# Mutations in a minibinder against an archaeal PUA domain-containing protein

Target, a PUA domain-containing protein from Archaea: MLGDLVRLRAVADYQFGRGAGDALFPSDATVEYSKNTGKPRHVEAGGALLASYRPNDGLFTLTIAGARRLLEGTGAPGYTVTILDDVVEAVEGGGNVFAKHVADAGEAIRPGDEVVVVNPGREVIAVGKALLTREEMLRFKTGAAVKVRRGRSRHR

Starting binder: MSEEEQFDDLLLVLLEDDDPDELGDFLESHFKRIAGSPERFKELSSKFLDFVISEAGRFLREGDPRKVARAILIIAAVIGIILQ

This is the structural model for those sequences.
């Protein structure tokens, strides 16, 4: 069970790339485990929740704080979807990303992957689930590319 | 990172959580870790309660009954930790 921290970092590295494990599971991290299943549920550090464990596939979903830590801690943006500046306001408020608004995307992105939506300046705009591959995002003129779970702003 | 942004991330995590039976224990542990005093703990818990009530109203206006139902469970858990 406690050896799981090393394994969880390895999963994060696999999912998001080198450096992700250290970014999401820093030395001051607290991992909450389910009392019922013994599986991890959430990781937090510095008073912020960073990620949640997906029991179905053993991979992570991100908070905005977690996405920011990932971006700071990794060198390559394999998990990022870059959107045009003119749609940032809609997406940061929780709107989905459409393919026509994607400027770039990580090479290995597949439908179902957790992705971080960024502006051209590499600021985190949102987190969510990819609906398309990179190639589809760049080629399609219609349809959603990312189902946004949370934008960095509030609808208020 | 602002307190409101932290509340947004916390709510996101709680809305995705499959197991409501552990909400109270998790919230209590989380707020104890960041509060540093009993007065701050009560303050954070009360502010988060207000935040979730406001968000539940938004979910209701959006027509999202699953999020509304989950927000009600979270509200009950927060009230529980305030009253102990």
């Amino acid at each position: 069970m406690l050896g799981d921290l090393v394994r969880l970092r390895a999963v994060a590295d696999y999912q998001f790339g080198r450096g992700a494990g250290d970014a999401l599971f820093p030395s001051d991290a607290t991992v909450e485990y389910s009392k019922n299943t013994g599986k991890p549920r959430h990781v937090e550090a510095g008073g912020a929740l960073l990620a949640s464990y997906r029991p179905n596939d053993g991979l992570f979903t991100l908070t905005i704080a977690g996405a920011r830590r990932l971006l700071e801690g990794t060198g390559a943006p394999g998990y990022t979807v870059t959107i045009l500046d003119d749609v940032v306001e809609a997406v940061e408020g929780g709107g989905n990303v459409f393919a026509k608004h994607v400027a770039d995307a990580g090479e290995a992105i597949r439908p179902g992957d957790e992705v971080v939506v960024v502006n051209p300046g590499r600021e985190v705009i949102a987190v969510g689930k990819a609906l398309l591959t990179r190639e589809e995002m760049l080629r399609f003129k219609t349809g959603a590319a990312v189902k946004v779970r949370r934008g960095r702003s509030r609808h208020r | 990172m602002s307190e409101e942004e932290q509340f947004d991330d916390l709510l996101l995590v709680l809305l995705e959580d499959d197991d409501p039976d552990e909400l109270g224990d998790f919230l209590e542990s989380h707020f104890k870790r960041i509060a540093g005093s009993p007065e701050r703990f009560k303050e954070l818990s009360s502010k988060f309660l207000d935040f979730v009530i406001s968000e539940a109203g938004r979910f209701l206006r959006e027509g999202d009954p699953r999020k509304v139902a989950r927000a009600i469970l979270i509200i009950a858990a927060v009230i529980g930790i305030i009253l102990q």

All structures and outcomes below were computed rather than measured.

## D9L/S54D

Binder D9, in helix 1, lay against target T63 and I64, hydrogen-bonded to the I64 and A65 backbone and formed a salt bridge with R150. Binder S54, in helix 3, had no lasting contact.

The predicted effect on binding was strongly unfavorable, and the starting design remained the incumbent. The variant could not be placed reliably on the target. Leucine cannot make the aspartate's polar bonds, a likely cause, although S54D was not separated from it.

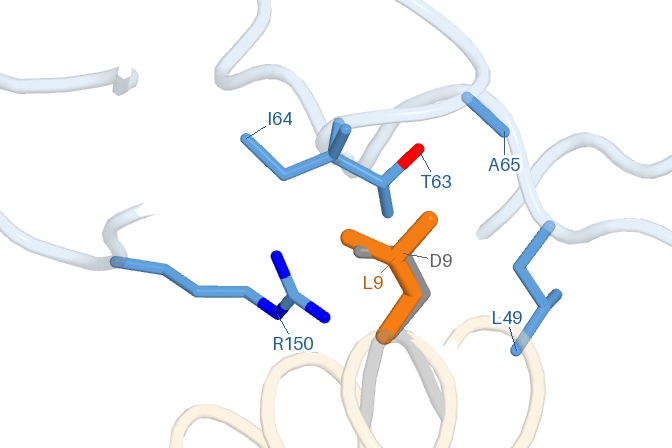
D9L laid onto the earlier design's pose near target T63, I64, A65 and R150, with the old side chain gray, the new one orange and target residues blue. Dashes in these pictures mark polar contacts in a single prediction; only those that persist from model to model count as bonds in the text.

## D8E/V13E

In binder helix 1, D8 formed salt bridges with target R150 and R154, while V13 rested on target H42 and L49.

With these mutations, the complex was predicted to be far less stable, and the incumbent stood. No dependable binding position emerged. Burying a charge beside target L49 may have cost more than lengthening the acid at position 8.

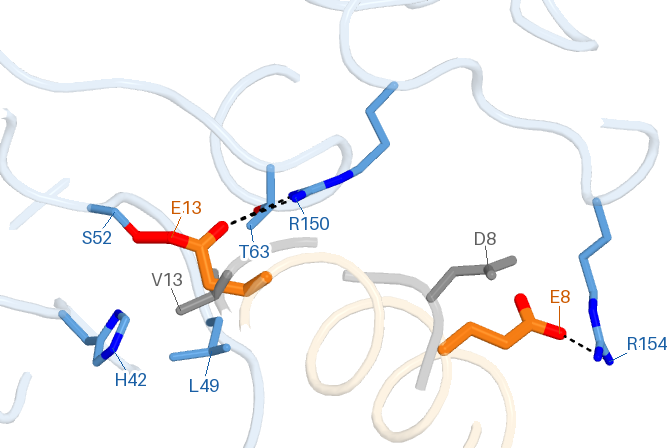
V13E and D8E with target H42, L49, R150 and R154.

## V13I/E22N/F26I

Binder V13 touched target H42 and L49. In helix 2, E22 paired with target R41 and hydrogen-bonded to the K35 and N36 backbone, while F26 covered target E32, H42 and L49.

Predicted affinity decreased, and the variant was dropped. I13 additionally reached target T63, but N22 merely touched R41 and I26 only H42. The thinner contact along helix 2 probably outweighed any gain.

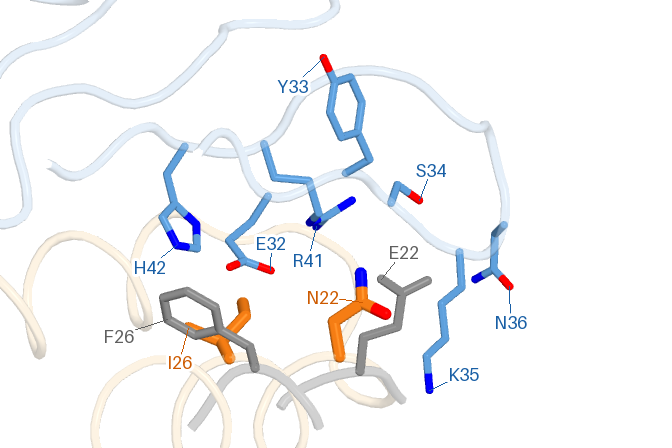
E22N and F26I with target E32, K35, N36, R41 and H42.

## L12S/E22D/L23I

Binder L12, in helix 1, leaned on target R150, and E22 engaged target R41 and the S34–N36 loop. L23, in helix 2, made no persistent contact.

Affinity was expected to stay about level, so the incumbent was kept. S12 still touched target R150, and I23 stayed off the interface. D22 lost the loop contacts but retained the R41 salt bridge, suggesting that a shorter acid could serve.

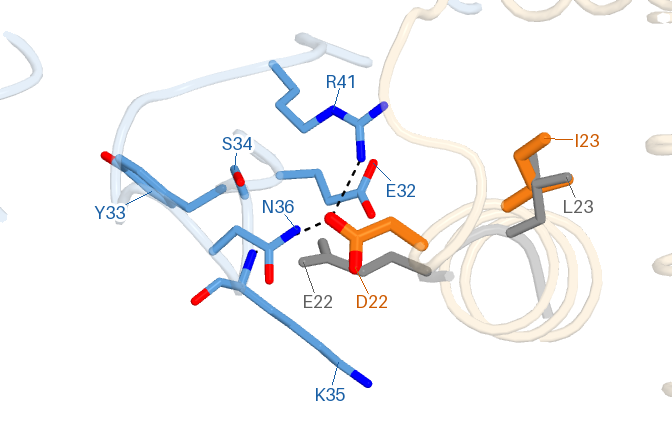
E22D and L23I with target S34, K35, N36 and R41.

## E5D/Q6N/L10V

In binder helix 1, E5 formed a salt bridge with target R68, Q6 grazed target G47, and L10 sat against target L49.

The computed effect was unfavorable for binding, and none was retained. D5 paired with target R154 instead, N6 brushed G47–L49, and V10 still met L49. Binder D9 lost its packing against target I64, so the shorter side chains may have shifted the helix.

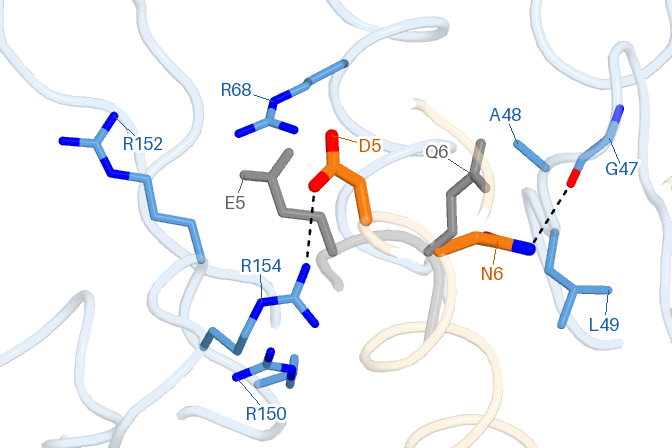
E5D and Q6N with target G47, L49, R68 and R154.

## M1F/D17S/E55D

The binder's N-terminal M1 touched target A65. D17, in the loop after helix 1, paired with target R41 and hydrogen-bonded to H42. E55, in helix 3, paired with target R154.

The modelled complex was about as stable as before, leaving the incumbent in place. F1 added contact with target R68, and D55 kept its salt bridge. S17 disengaged and binder E22 lost its bridge to target R41, but new contacts from binder D18, D19 and D21 to target P55, S34 and N36, respectively, may have compensated.

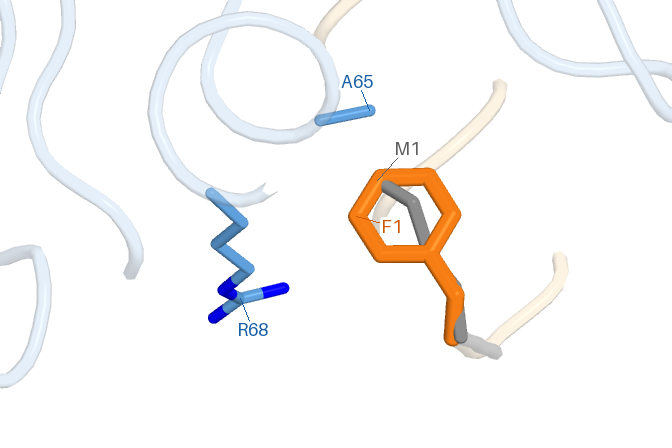
M1F with target A65 and R68.

## L10V/E22Y

Binder L10 contacted target L49, and E22 held target R41 and the S34–N36 loop.

Predicted affinity fell, and the pair was discarded. Y22 lay against target E32, R41 and H42 and hydrogen-bonded to H42, but offered no negative charge. V10 still touched target L49, while binder D9 lost its backbone bonds to target I64 and A65. Both L10V variants disturbed D9, hinting that leucine helped seat helix 1.

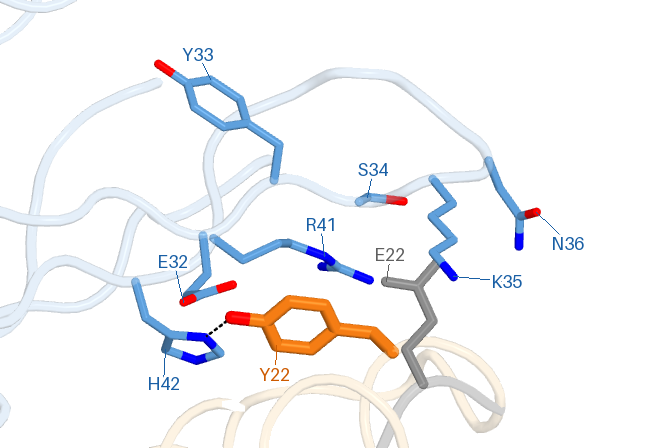
E22Y with target E32, K35, N36, R41 and H42.

## L12H/H30Y/S54E

Binder L12 rested on target R150. H30, in helix 2, hydrogen-bonded to target E44 and touched L49, whereas binder S54 had no regular partner.

Affinity was predicted to increase, and this variant became the incumbent. H12 stayed on target R150, Y30 lay across E44 and L49 and hydrogen-bonded to the G47 backbone, and E54 formed a salt bridge with R154. The binder's E5 backbone also bonded to target R150. Broader packing and the added charge pair plausibly helped, but no mutation could be credited alone.

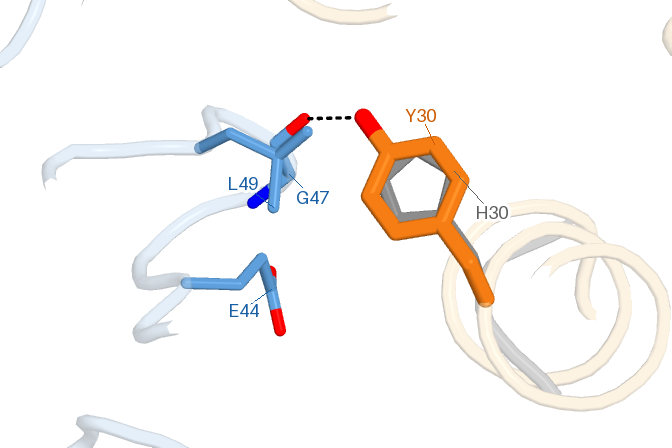
H30Y with target E44, G47 and L49.

## E54R

The newly introduced binder E54 paired with target R154.

The charge reversal was predicted to be unfavorable for binding, and glutamate stayed. R54 found no stable partner, and the bond between the binder's E5 backbone and target R150 disappeared, although D8 regained contact with target R154. A positive charge probably suited this arginine-rich tail of the target poorly.

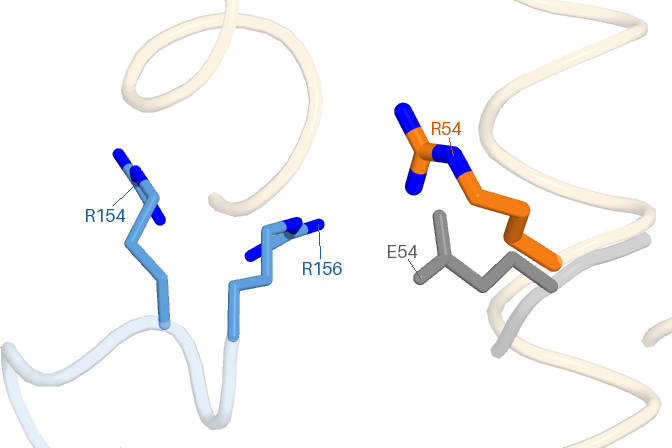
E54R with target R154 and R156.

## D9T/F26N/I34T

Binder D9 joined target R150 to the I64 and A65 backbone. F26 covered target E32, H42 and L49, and I34, in helix 2, touched target G47.

The complex carrying these mutations was computed to be much less stable, and the incumbent survived. The binder's placement became uncertain. Removing both the carboxylate and the aromatic ring likely undermined separate parts of the interface, in unknown proportions.

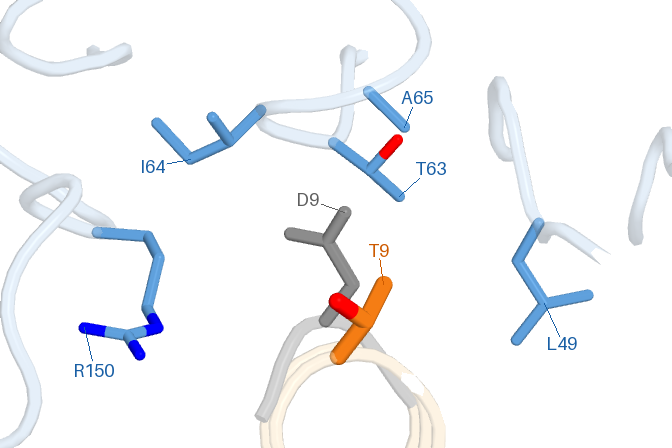
D9T with target T63, I64, A65 and R150.

## Q6M/Y30F

Binder Q6 skimmed target G46–A48. Y30 lay on target E44 and L49 and hydrogen-bonded to the G47 backbone.

Predicted affinity held, and the incumbent was unchanged. M6 only grazed target G47, while F30 preserved the packing without the hydrogen bond. The ring therefore appeared to matter more than its hydroxyl.

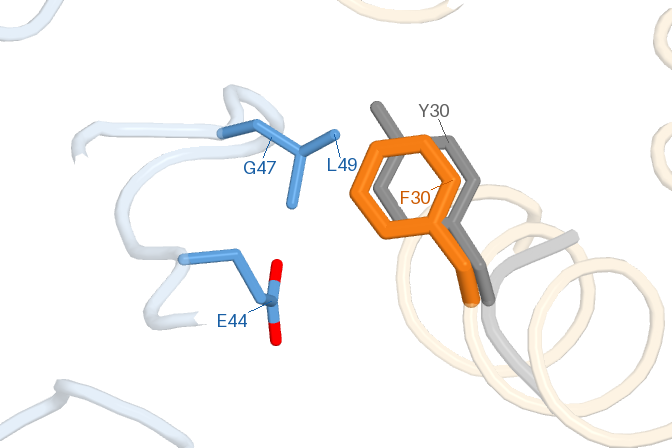
Y30F with target E44, G47 and L49.

## E22I

Binder E22 hydrogen-bonded to side chains and backbone in the target's S34–N36 loop and paired with R41, although it sat near the like-charged target E32.

Affinity was expected to decrease, and E22 was retained. I22 only touched target R41, which formed a salt bridge with binder D19 instead. Together with the asparagine, aspartate and tyrosine variants, this suggested that the basic pocket preferred an acid.

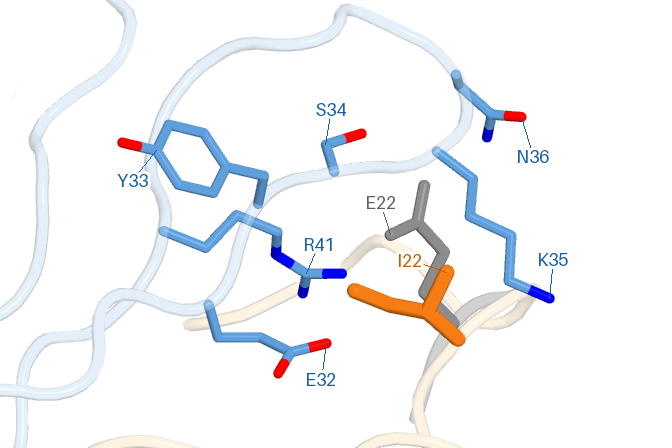
E22I with target E32, S34, K35, N36 and R41.

## D8G

In the incumbent, binder D8 lay against target R150 and formed a salt bridge with it.

The predicted effect was favorable for binding, and D8G was carried forward. G8 scarcely reached target R150, but binder H12 gained a hydrogen bond to the target R149 backbone. Removing the side chain may have let this segment settle closer, despite the lost salt bridge and glycine's usual cost in a helix.

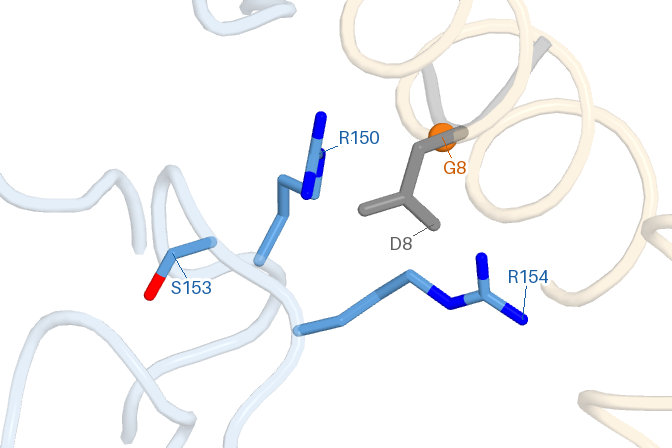
D8G with target R150, S153 and R154.

## D9S

Binder D9 still paired with target R150, lay against T63 and I64, and hydrogen-bonded to the I64 and A65 backbone.

With serine there, the modelled complex was far less stable, and D9 was kept. S9 made only glancing contact with target L49, T63 and R150. Binder E5 lost its bonds to target R68 and R150, and H12 its bond to R149. Aspartate apparently anchored helix 1 by capping the start of a target helix while pairing with R150, a dual role that serine, threonine and leucine cannot fill.

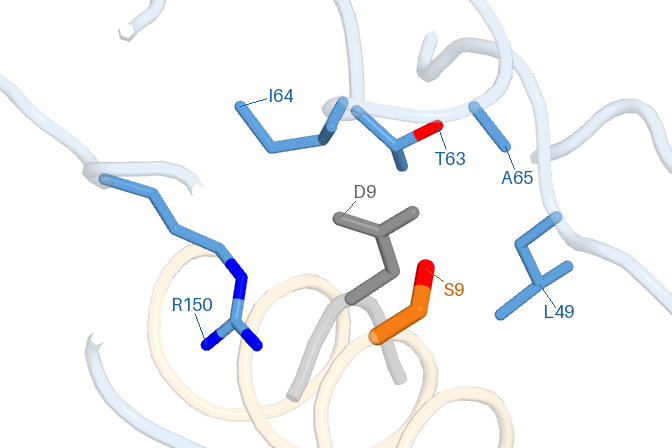
D9S with target L49, T63, I64, A65 and R150.

## I34S

Binder I34 rested against target G47.

Computed affinity was essentially unchanged, and the incumbent remained. Serine made no lasting contact, which suggested that this peripheral packing contributed little.

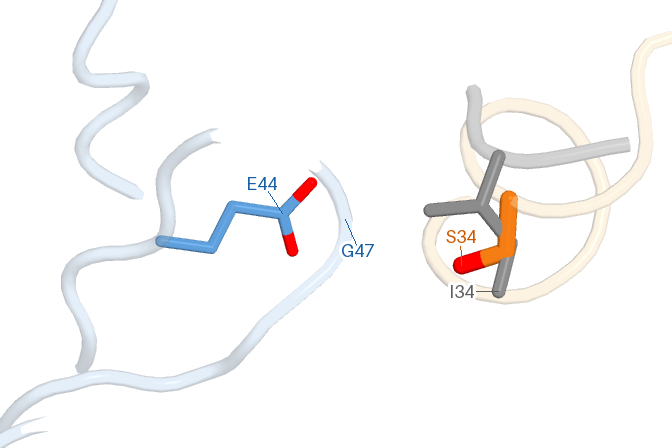
I34S with target E44 and G47.

## F31L/R58E

Binder F31, in helix 2, had no consistent target contact. R58, in helix 3, pressed against the like-charged target R156.

Affinity was predicted to rise, and the variant became the incumbent. L31 stayed off the interface. Binder E58, F59 and E62 now contacted target H155, and E55 hydrogen-bonded to its backbone. Relief of charge repulsion probably let the target's tail lie along helix 3, although an indirect contribution from F31L could not be excluded.

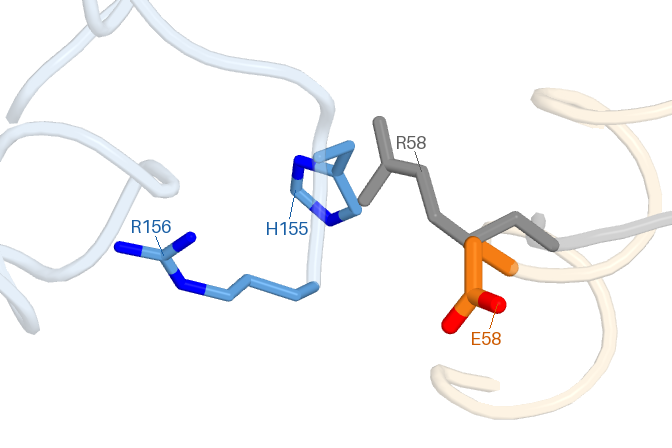
R58E with target H155 and R156.

## E54S

Binder E54 maintained its salt bridge with target R154.

Restoring serine was predicted to be roughly neutral for binding, and E54 stayed. S54 hydrogen-bonded to target R154 instead. In this background a neutral polar partner seemed sufficient, whereas arginine had been unfavorable earlier.

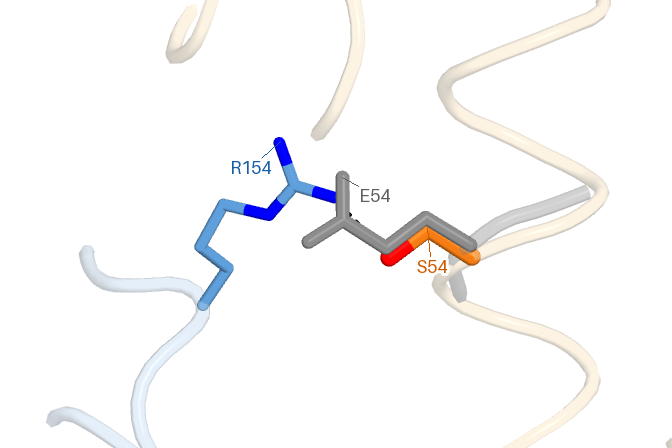
E54S with target R154.

## H12E/Y30H/E58R

Binder H12 touched target R150 and hydrogen-bonded to the R149 backbone. Y30 contacted target E44, G47 and L49, and E58 lay on target H155.

The resulting complex was expected to be less stable, and the incumbent was kept. Binder E12 and E16 formed salt bridges with target R149, and H30 hydrogen-bonded to target E44. However, R58 hardly reached the target's tail, and binder E55, F59 and E62 lost their hold on target H155. The restored positive charge was a plausible cause, though it was not isolated.

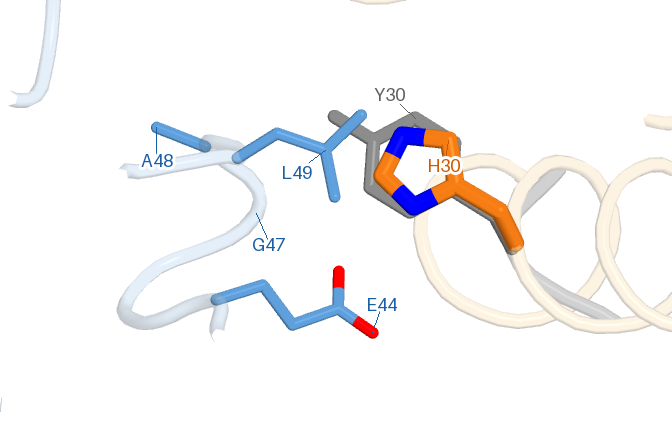
Y30H with target E44, G47 and L49.

## Q6K

Binder Q6 now hydrogen-bonded to the backbone of target G47.

Predicted affinity held, and the mutation was not adopted. K6 only brushed target G46 and G47, implying that the hydrogen bond added little.

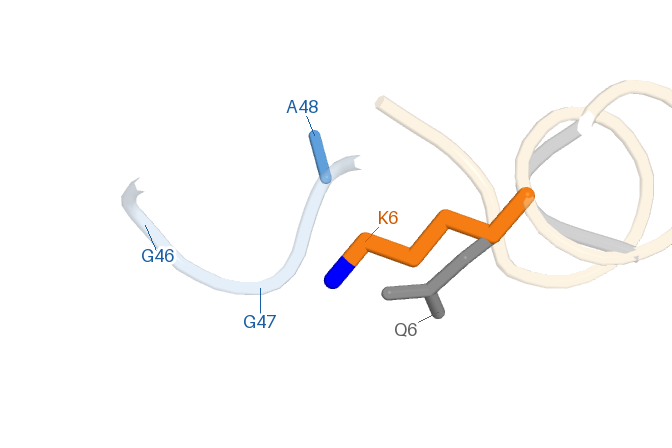
Q6K with target G46, G47 and A48.

## Final design and the target's preferences

The best design carried D8G/L12H/H30Y/F31L/S54E/R58E. It was predicted to bind far better than the starting design, with a confidently modelled interface.

Final binder: MSEEEQFGDLLHVLLEDDDPDELGDFLESYLKRIAGSPERFKELSSKFLDFVIEEAGEFLREGDPRKVARAILIIAAVIGIILQ

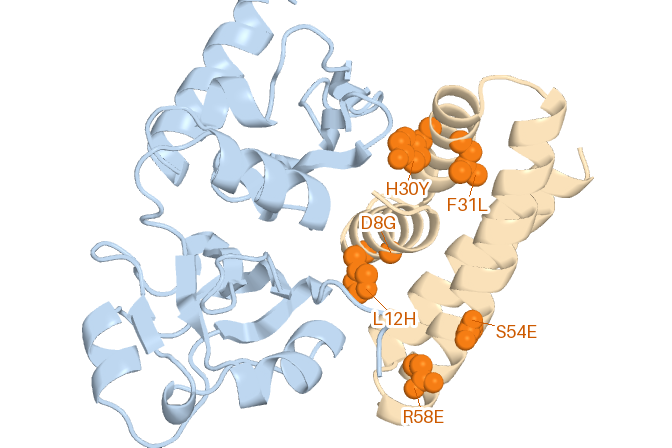
The whole final complex, with the target pale blue, the binder pale orange and side chains that differ from the start as orange spheres.

The predictions favored an acidic binder face around a hydrophobic center. Aspartate at binder position 9, meeting target R150 and the I64 and A65 backbone, was the clearest requirement, as every variant lacking it fared far worse. Position 22 favored an acid beside target R41 and the S34–N36 loop. Over target H42 and L49, the better models kept nonpolar L10, V13 and F26, with an aromatic ring at position 30, although this evidence came from combined mutations.

Glycine was preferred to aspartate at binder position 8. Along helix 3, the predictions favored glutamate at 58 and either glutamate or serine at 54, facing the target's R154–R156 tail. Binder positions 6 and 34 tolerated change. The substitutions to avoid, on these predictions, were any replacement of D9, an uncharged residue at 22, arginine at 54 and, less certainly, arginine at 58 or a charge at 13.